Biochemist: The target is RNA polymerase sigma-70 factor, ECF subfamily, from Lishizhenia: MLLLDDKEILRLHRKGGAFSQKAFNALVSQYAQQLYWQIRRQTKNHEDTNDVLQNTLLKVYKALDKFEGKSALSTWMYSIARNETYTFLEKRNKQVKQEYDDASLELINRSGDLGGLTPTQIENLLFEALDTLPEKQAQVFQLKYFEHLSFNEISKQLGTSVGGLKASYHHAVKKIEENLKNALNLL

The starting binder is: MSKLLRLLQDIMMAQYLASMLKFKIKSGLISKEEAIKEMEKFFEKIEGSDEDLEAYKKFLEKV

In silico complex, binder last:
């Protein structure tokens, strides 16, 4: 468990060998989760998100020598992720639905626990509901629900009061639960 | 937050973690043993089933 700032990641990467692997592991540990959820909001399923994320991380690793430090690493990686997502979605629009990769993940897909729907079906409804929210509310929901940031951390990141963030999150949660209930005809 | 949303959150995080740990193994960043320990730690935190955990361990072992 080590958080390395951007300069330390770059310094280790430039040393090569085991140091470059350590730098890449730190980069993945610190940034991959937030990239994942950014991509998932667009691709709306795990398998496509995983494919795009892995391609993004590999491009980041290959391009890290050329990063000039004129922006935060996160900003630069978000731009790469955005481009990879766009390219992927254009390809997907031209192709038949892809099969899921591995049967070992099926045990988590217990439809009885989810009101009779598969996790994939409910995930689709969740992301559809997110798309109905004002962008600020969707952003707060993503940071709190998917990325597990505290309201204090979100407040520092966005410059919004904690009270305002709690209100936005509460509204987002209620709207999403309402959409899920309506779609599922649940209690 | 509803029970459904909490369950979905745990499911999606397990999927993410398993795939990212597999990526790290393939990339030489961690060992299979380290990856399995991370998955076990996550399943303890969410109080997940032993059956599901074993499925994810098999997934990680297929690298």
């Amino acid at each position: 468990m080590l958080l390395l700032d951007d300069k330390e990641i770059l310094r280790l990467h430039r040393k090569g060998g085991a140091f470059s692997q350590k730098a890449f592991n730190a980069l993945v540990s610190q940034y991959a989760q937030q990239l994942y959820w950014q991509i998932r909001r667009q691709t709306k399923n795990h398998e496509d998100t995983n494919d795009v994320l892995q391609n993004t991380l590999l491009k980041v690793y290959k391009a890290l020598d050329k990063f000039e430090g004129k922006s935060a690493l996160s900003t630069w990686m978000y731009s790469i992720a955005r481009n990879e997502t766009y390219t992927f979605l254009e390809k997907r629009n031209k192709q038949v639905k892809q099969e899921y990769d591995d049967a070992s993940l099926e045990l988590i897909n217990r439809s009885g626990d989810l009101g009779g729907l598969t996790p994939t079906q409910i995930e689709n409804l969740l992301f559809e509901a997110l798309d109905t929210l004002p962008e600020k509310q969707a952003q707060v929901f993503q940071l709190k629900y998917f990325e597990h940031l505290s309201f204090n951390e979100i407040s520092k990141q966005l410059g919004t009061s904690v009270g305002g963030l709690k209100a936005s999150y509460h509204h987002a949660v209620k709207k999403i639960e309402e959409n899920l209930k309506n779609a599922l005809n649940l209690l | 937050m509803s029970k459904l949303l909490r369950l979905l959150q745990d499911i999606m995080m397990a999927q993410y973690l398993a795939s990212m740990l597999k990526f790290k193994i393939k990339s030489g960043l961690i060992s299979k043993e380290e990856a399995i320990k991370e998955m076990e730690k996550f399943f303890e935190k969410i109080e997940g089933s032993d059956e599901d955990l074993e499925a994810y361990k098999k997934f990680l072992e297929k690298v």

Structural biologist: All structures and binding effects here are computed, not measured, and may be mistaken.

Biochemist: Is the I11F/Y16G/S19D/S49P mutant a poorer binder than the starting design?

Structural biologist: Yes, it is predicted to be far poorer. In the binder's first helix, Y16 lies against target A32, Q33 and Y36 and hydrogen-bonds to the Q33 backbone. Glycine loses all of this and may weaken the helix. F11 keeps target P119 but loses I108, and the loop's P49 makes no lasting contact. D19 adds a hydrogen bond to target N50, apparently too little to compensate.

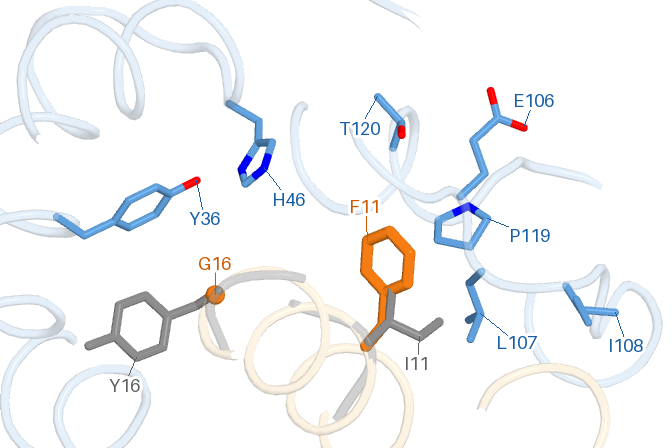
I11F and Y16G near target Y36, I108 and P119, with old side chains gray, new ones orange and target residues blue. In every panel, a dashed line is a polar contact in that particular model; the text counts only contacts that most of the models share.

Biochemist: Would L7F/Y16H/F23L/D52E outcompete the current lead, still the starting design?

Structural biologist: No, it would plausibly lose badly. H16 hydrogen-bonds to target Y36 and E123 but leaves A32 and Q33. Farther along that helix, F23 nestles among target F24, Q54, L57 and L58; leucine reaches only V28 and Q54, so hydrophobic burial probably suffers. F7 loses target D113, while E52, in the third helix, preserves the salt bridge to target R110.

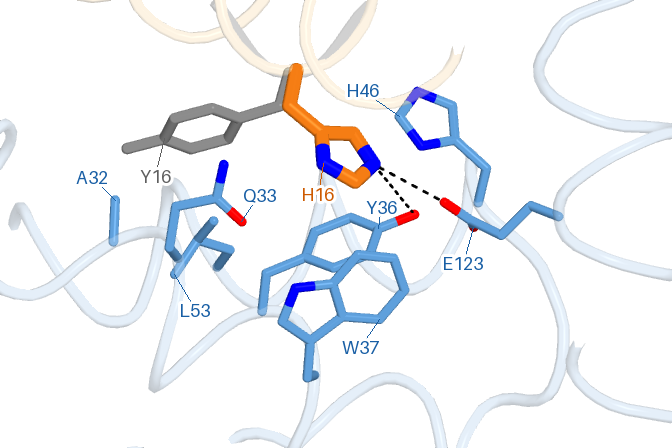
Y16H beside target Q33, Y36, W37 and E123.

Biochemist: Assuming S2M/Q15N/F23P/L29Y were built, would it beat the current lead?

Structural biologist: Probably not; it should fall far short, and no reliable complex emerges. In the lead, S2 hydrogen-bonds to target E177, Q15 rests against target H46, and the loop's L29 covers target Q21, F24 and N25. Proline at 23 removes the aromatic ring and probably disrupts the helix, making it a natural suspect.

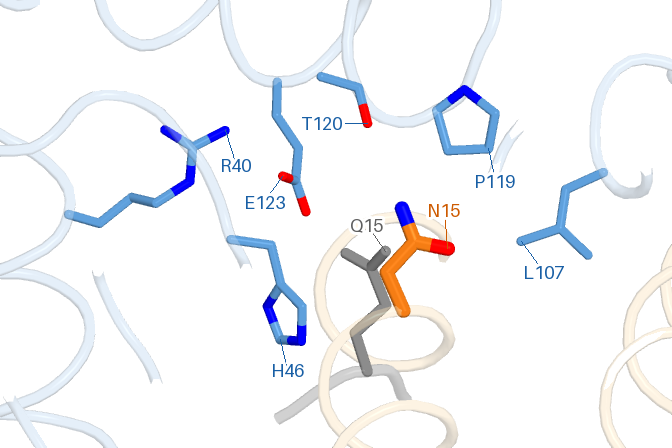
Q15N near target R40, H46 and E123.

Biochemist: Does L5Q/L8I/K24Y/I30L bind less well than the current lead?

Structural biologist: Yes, far less well by prediction, with its placement uncertain. Early in the lead's first helix, L5 contacts target Y145 and E177, and L8 meets target I122 and L126. Glutamine adds polarity and isoleucine changes the branching. Tyrosine may also forfeit K24's hydrogen bonds to target N25 and S29. The loop's I30 only grazes the target.

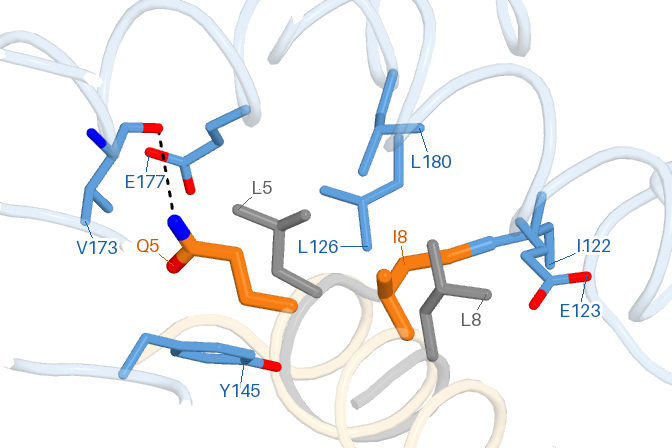
L8I and L5Q near target I122, L126, Y145 and E177.

Biochemist: Would L8T/M12F/Q15Y/F23M win the target from the current lead?

Structural biologist: No, it is expected to lose heavily, and the model cannot place it dependably. The lead's M12, midway along the first helix, fits among target W37, R40, E123, L126, F127, Y145 and F146. A rigid ring may not follow that pocket as flexible methionine does, although the smaller, polar T8 or the changes at 15 and 23 could also be responsible.

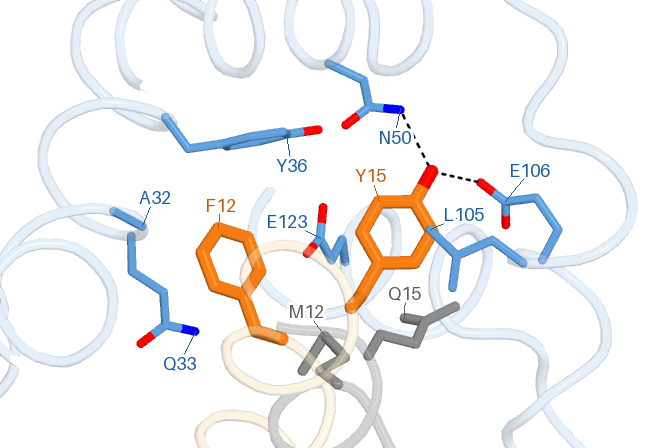
M12F and Q15Y with target Q33, Y36, N50 and E123.

Biochemist: If M1N/L5M/F23T/K24R were made, would it beat the current lead?

Structural biologist: Probably not; the prediction is much worse, with no trustworthy binding mode. The lead's terminal M1 and nearby L5 both lean on target Y145. Methionine at 5 and arginine at 24 are fairly conservative, whereas threonine offers little to the hydrophobic patch that F23 covers.

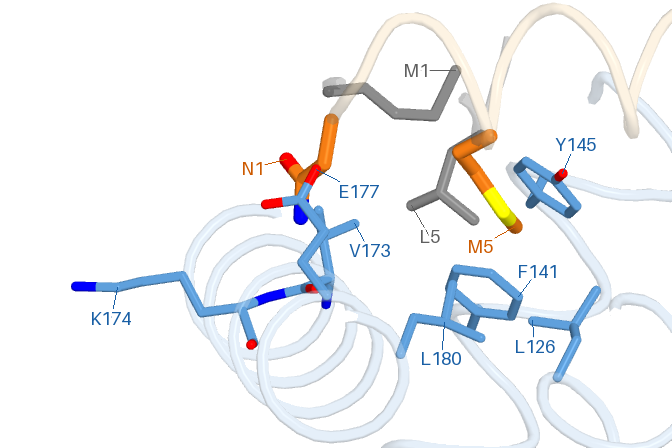
L5M and M1N near target Y145 and E177, with the mutant laid onto the earlier design's pose.

Biochemist: Is S2Y/M12Y/Q15K/F23Y a weaker binder than the current lead?

Structural biologist: Yes, it is computed to be much weaker, and its position is unresolved. Tyrosines at 12 and 23 would bring hydroxyls into largely hydrophobic surroundings, and K15 might be repelled by target R40. Y2 may also lose serine's hydrogen bond to target E177. These remain guesses.

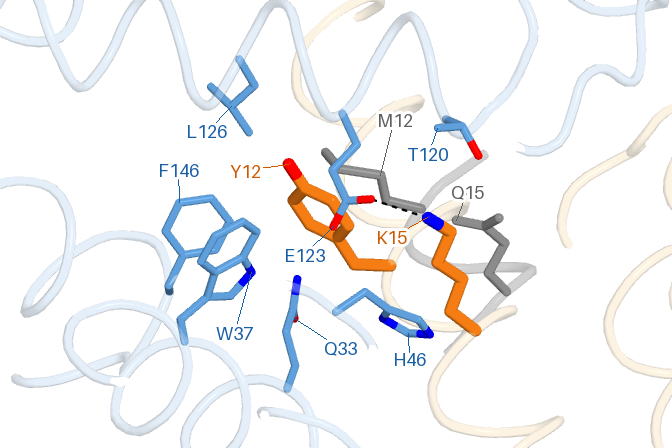
M12Y and Q15K near target W37, H46, E123 and F146.

Biochemist: Would M1A/F23I/S49W/Y56L outcompete the current lead?

Structural biologist: No, plausibly it would lose by a wide margin; no convincing complex forms. Isoleucine is hydrophobic but may lack the breadth of F23's ring. The mutant also shortens M1, enlarges a peripheral loop residue and replaces the third helix's Y56, which lies against target L105 and I108.

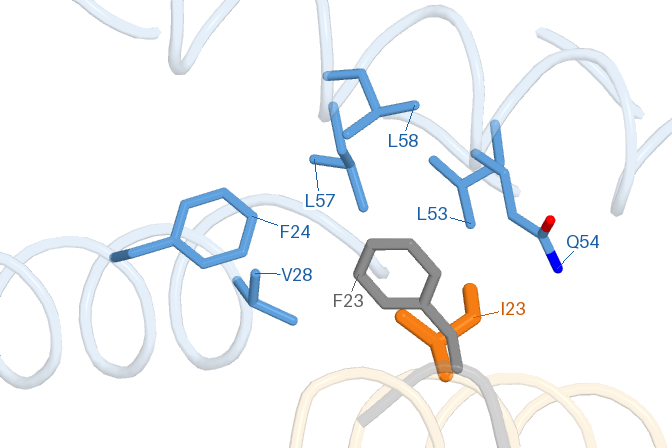
F23I among target F24, V28, Q54, L57 and L58.

Biochemist: Supposing I11Q/L29F/E34A/Y56H were built, would it beat the current lead?

Structural biologist: Probably not; it should fall short, though less severely. Q11 merely brushes target P119 and E123, giving up isoleucine's packing. H56 loses target L105 and I108, and F29 keeps target F24 and N25 but not Q21. Position 34, in the second helix, stays off the interface. Thinner packing could explain the decline.

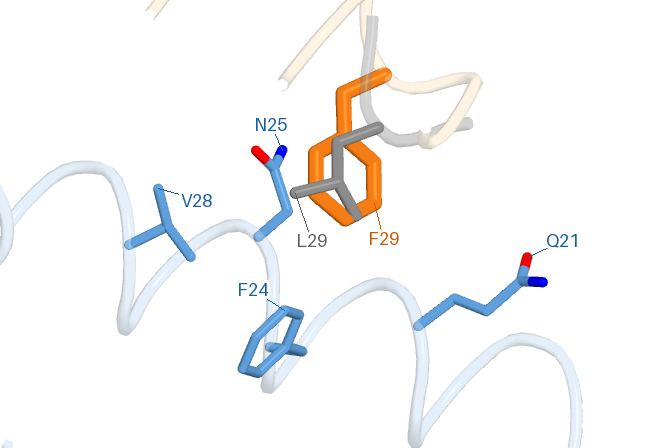
L29F beside target Q21, F24 and N25.

Biochemist: Is I11R/A18G/M20L/K26R a poorer binder than the current lead?

Structural biologist: No, it is predicted to bind better and becomes the lead. All these mutations lie in the first helix. R11 keeps isoleucine's contact with target P119, adds hydrogen bonds to N109 and T120, and forms a salt bridge with E123. Its long chain and charged tip suit that mixed surface and may explain the gain, though no mutant isolates it. L20 retains target V28 but loses A32, L53 and L57. G18 makes no lasting contact, and R26 only skims target Q54.

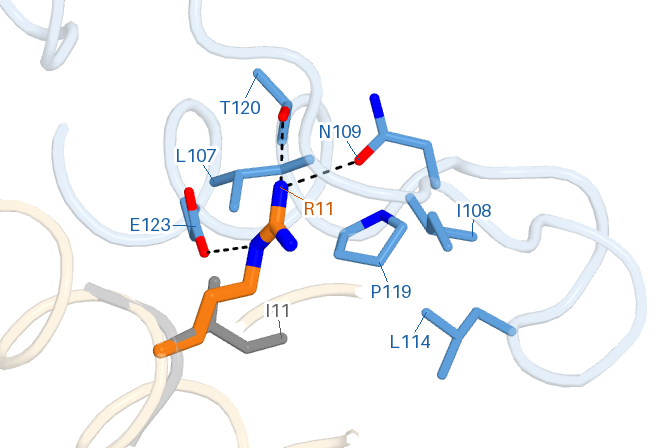
I11R with target N109, P119, T120 and E123.

Biochemist: Would L5I/L8I/R11N/K22G outcompete this new lead?

Structural biologist: No, it would plausibly lose badly. I5 and I8 preserve the leucines' contacts. N11 still hydrogen-bonds to target E123, but being short and neutral, it loses the salt bridge and the contacts with P119 and T120. G22 gives up target Q54 and may loosen the first helix. The result fits a role for arginine without proving it.

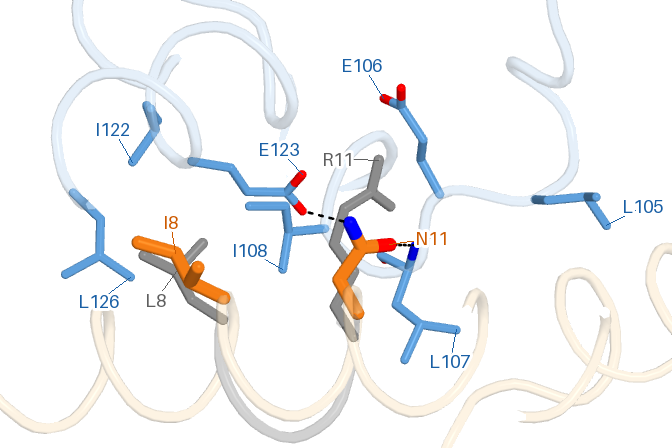
R11N and L8I near target L107, I122 and E123.

Biochemist: Assuming Q9L/M12V/Y16V/A55L were made, would it beat the current lead?

Structural biologist: Probably not; it should fall well behind, and the binder shifts. The lead's Q9, in the first helix, hydrogen-bonds to target H148 and the Y145 backbone; leucine swaps those bonds for hydrophobic contacts. V12 retains only target W37 and F127, and V16 only Y36, suggesting that valine underfills both sites. The third helix's L55 picks up target R110 without rescuing the design.

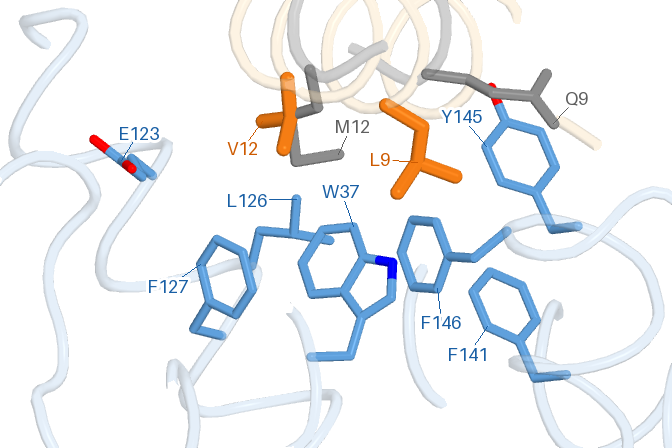
M12V and Q9L among target W37, F127, Y145 and F146.

Biochemist: Does L4F/L20Y/G28E/K58R bind more weakly than the current lead?

Structural biologist: Yes, much more weakly in the prediction, which finds no dependable arrangement. The lead's contacts explain little: L20 rests on target V28, L4 and G28 are marginal, and K58 is off the interface. Tyrosine might crowd the surface around target V28, or the binder's loop might need its glycine.

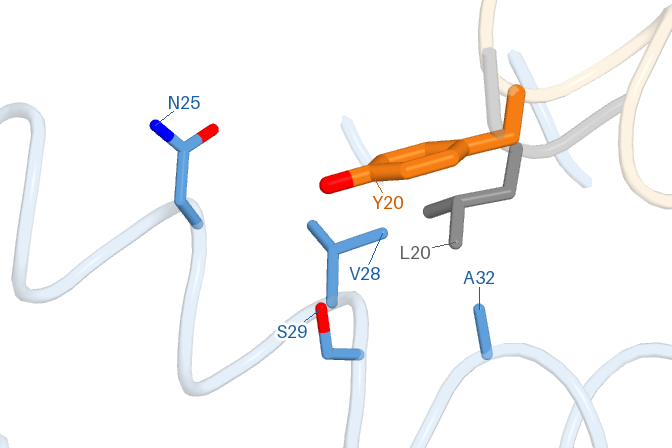
L20Y near target N25, V28, S29 and A32.

Biochemist: Would L8V/Y16R/F23Y/E51K compete better than the current lead?

Structural biologist: No, it is expected to do far worse, with no secure placement. Arginine removes the ring lying against target A32, Q33 and Y36, and tyrosine again adds a hydroxyl near target L57 and L58. V8 may fall short of target I122, while K51 reverses a third-helix charge beside target I108. Any could contribute.

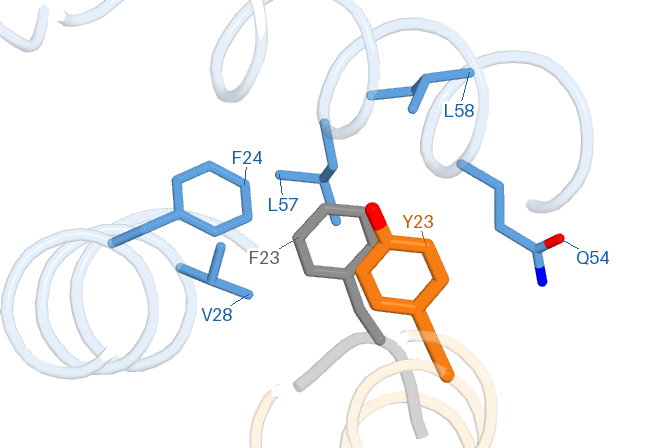
F23Y among target F24, V28, Q54, L57 and L58.

Biochemist: If L5A/S19E/K24V/F59L were built, would it beat the current lead?

Structural biologist: Probably not; it should trail badly, and its docking is uncertain. The lead's S19 hydrogen-bonds to target N50, where glutamate may be too long. Valine cannot reproduce K24's hydrogen bonds to target N25 and S29. A5 and the third helix's L59 shrink side chains that meet target E177 and L105, respectively.

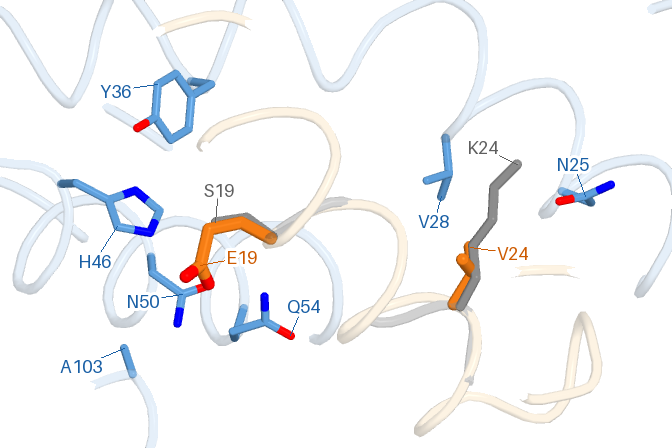
S19E and K24V near target N25, N50 and Q54, with the mutant laid onto the earlier design's pose.

Biochemist: Is S2E/L20E/R26Q/E61R a poorer binder than the current lead?

Structural biologist: No, it is predicted to bind better and takes over. The contacts don't explain why. E2 loses serine's faint touch on target E177, E20 only grazes target V28 and S29 where leucine packed against V28, Q26 still skims target Q54, and the third helix's R61 stays off the interface.

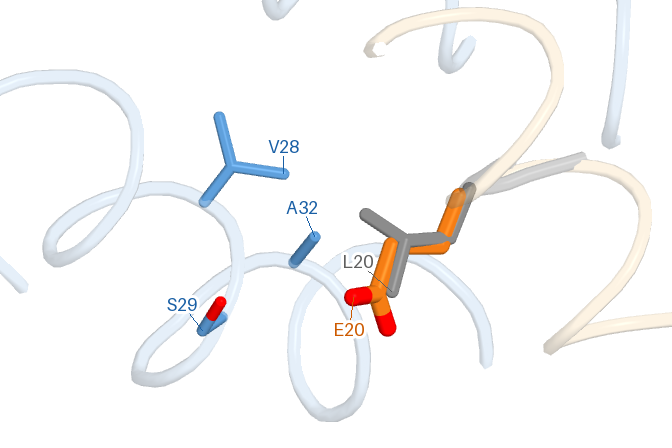
L20E beside target V28, S29 and A32.

Biochemist: Which design comes out best overall?

Structural biologist: That one, carrying S2E/I11R/A18G/M20E/K26Q/E61R relative to the start. It is predicted to bind better than the starting design, through a confidently modelled interface: MEKLLRLLQDRMMAQYLGSELKFKIQSGLISKEEAIKEMEKFFEKIEGSDEDLEAYKKFLRKV

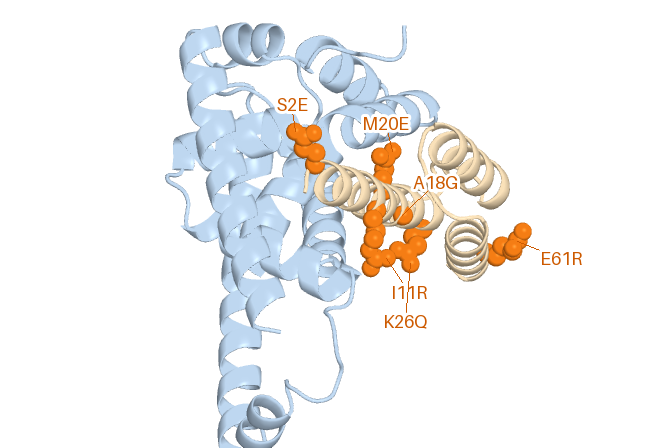
The final complex, with the target pale blue, the binder pale orange and side chains that differ from the start as orange spheres.

Biochemist: What does this target want from a binder?

Structural biologist: The predictions favor one long helix carrying most of the interface. They favor flexible methionine at binder position 12 for the pocket around target W37, F127 and F146, tyrosine at 16 against target Q33 and Y36, and phenylalanine at 23 against target F24, L57 and L58. Leucines at 5, 8 and 29 add packing.

The preferred polar residues are arginine at 11 for target E123, glutamine at 9 for target Y145 and H148, serine at 19 for target N50, and lysine at 24 for target N25 and S29. Position 20 need not be hydrophobic.

The predictions argue against shrinking 12, 16 or 23, putting a ring at 12, or introducing proline or a hydroxyl at 23. Every mutant altering those positions fares far worse in the models, but each carries other mutations too, so these preferences remain inferences.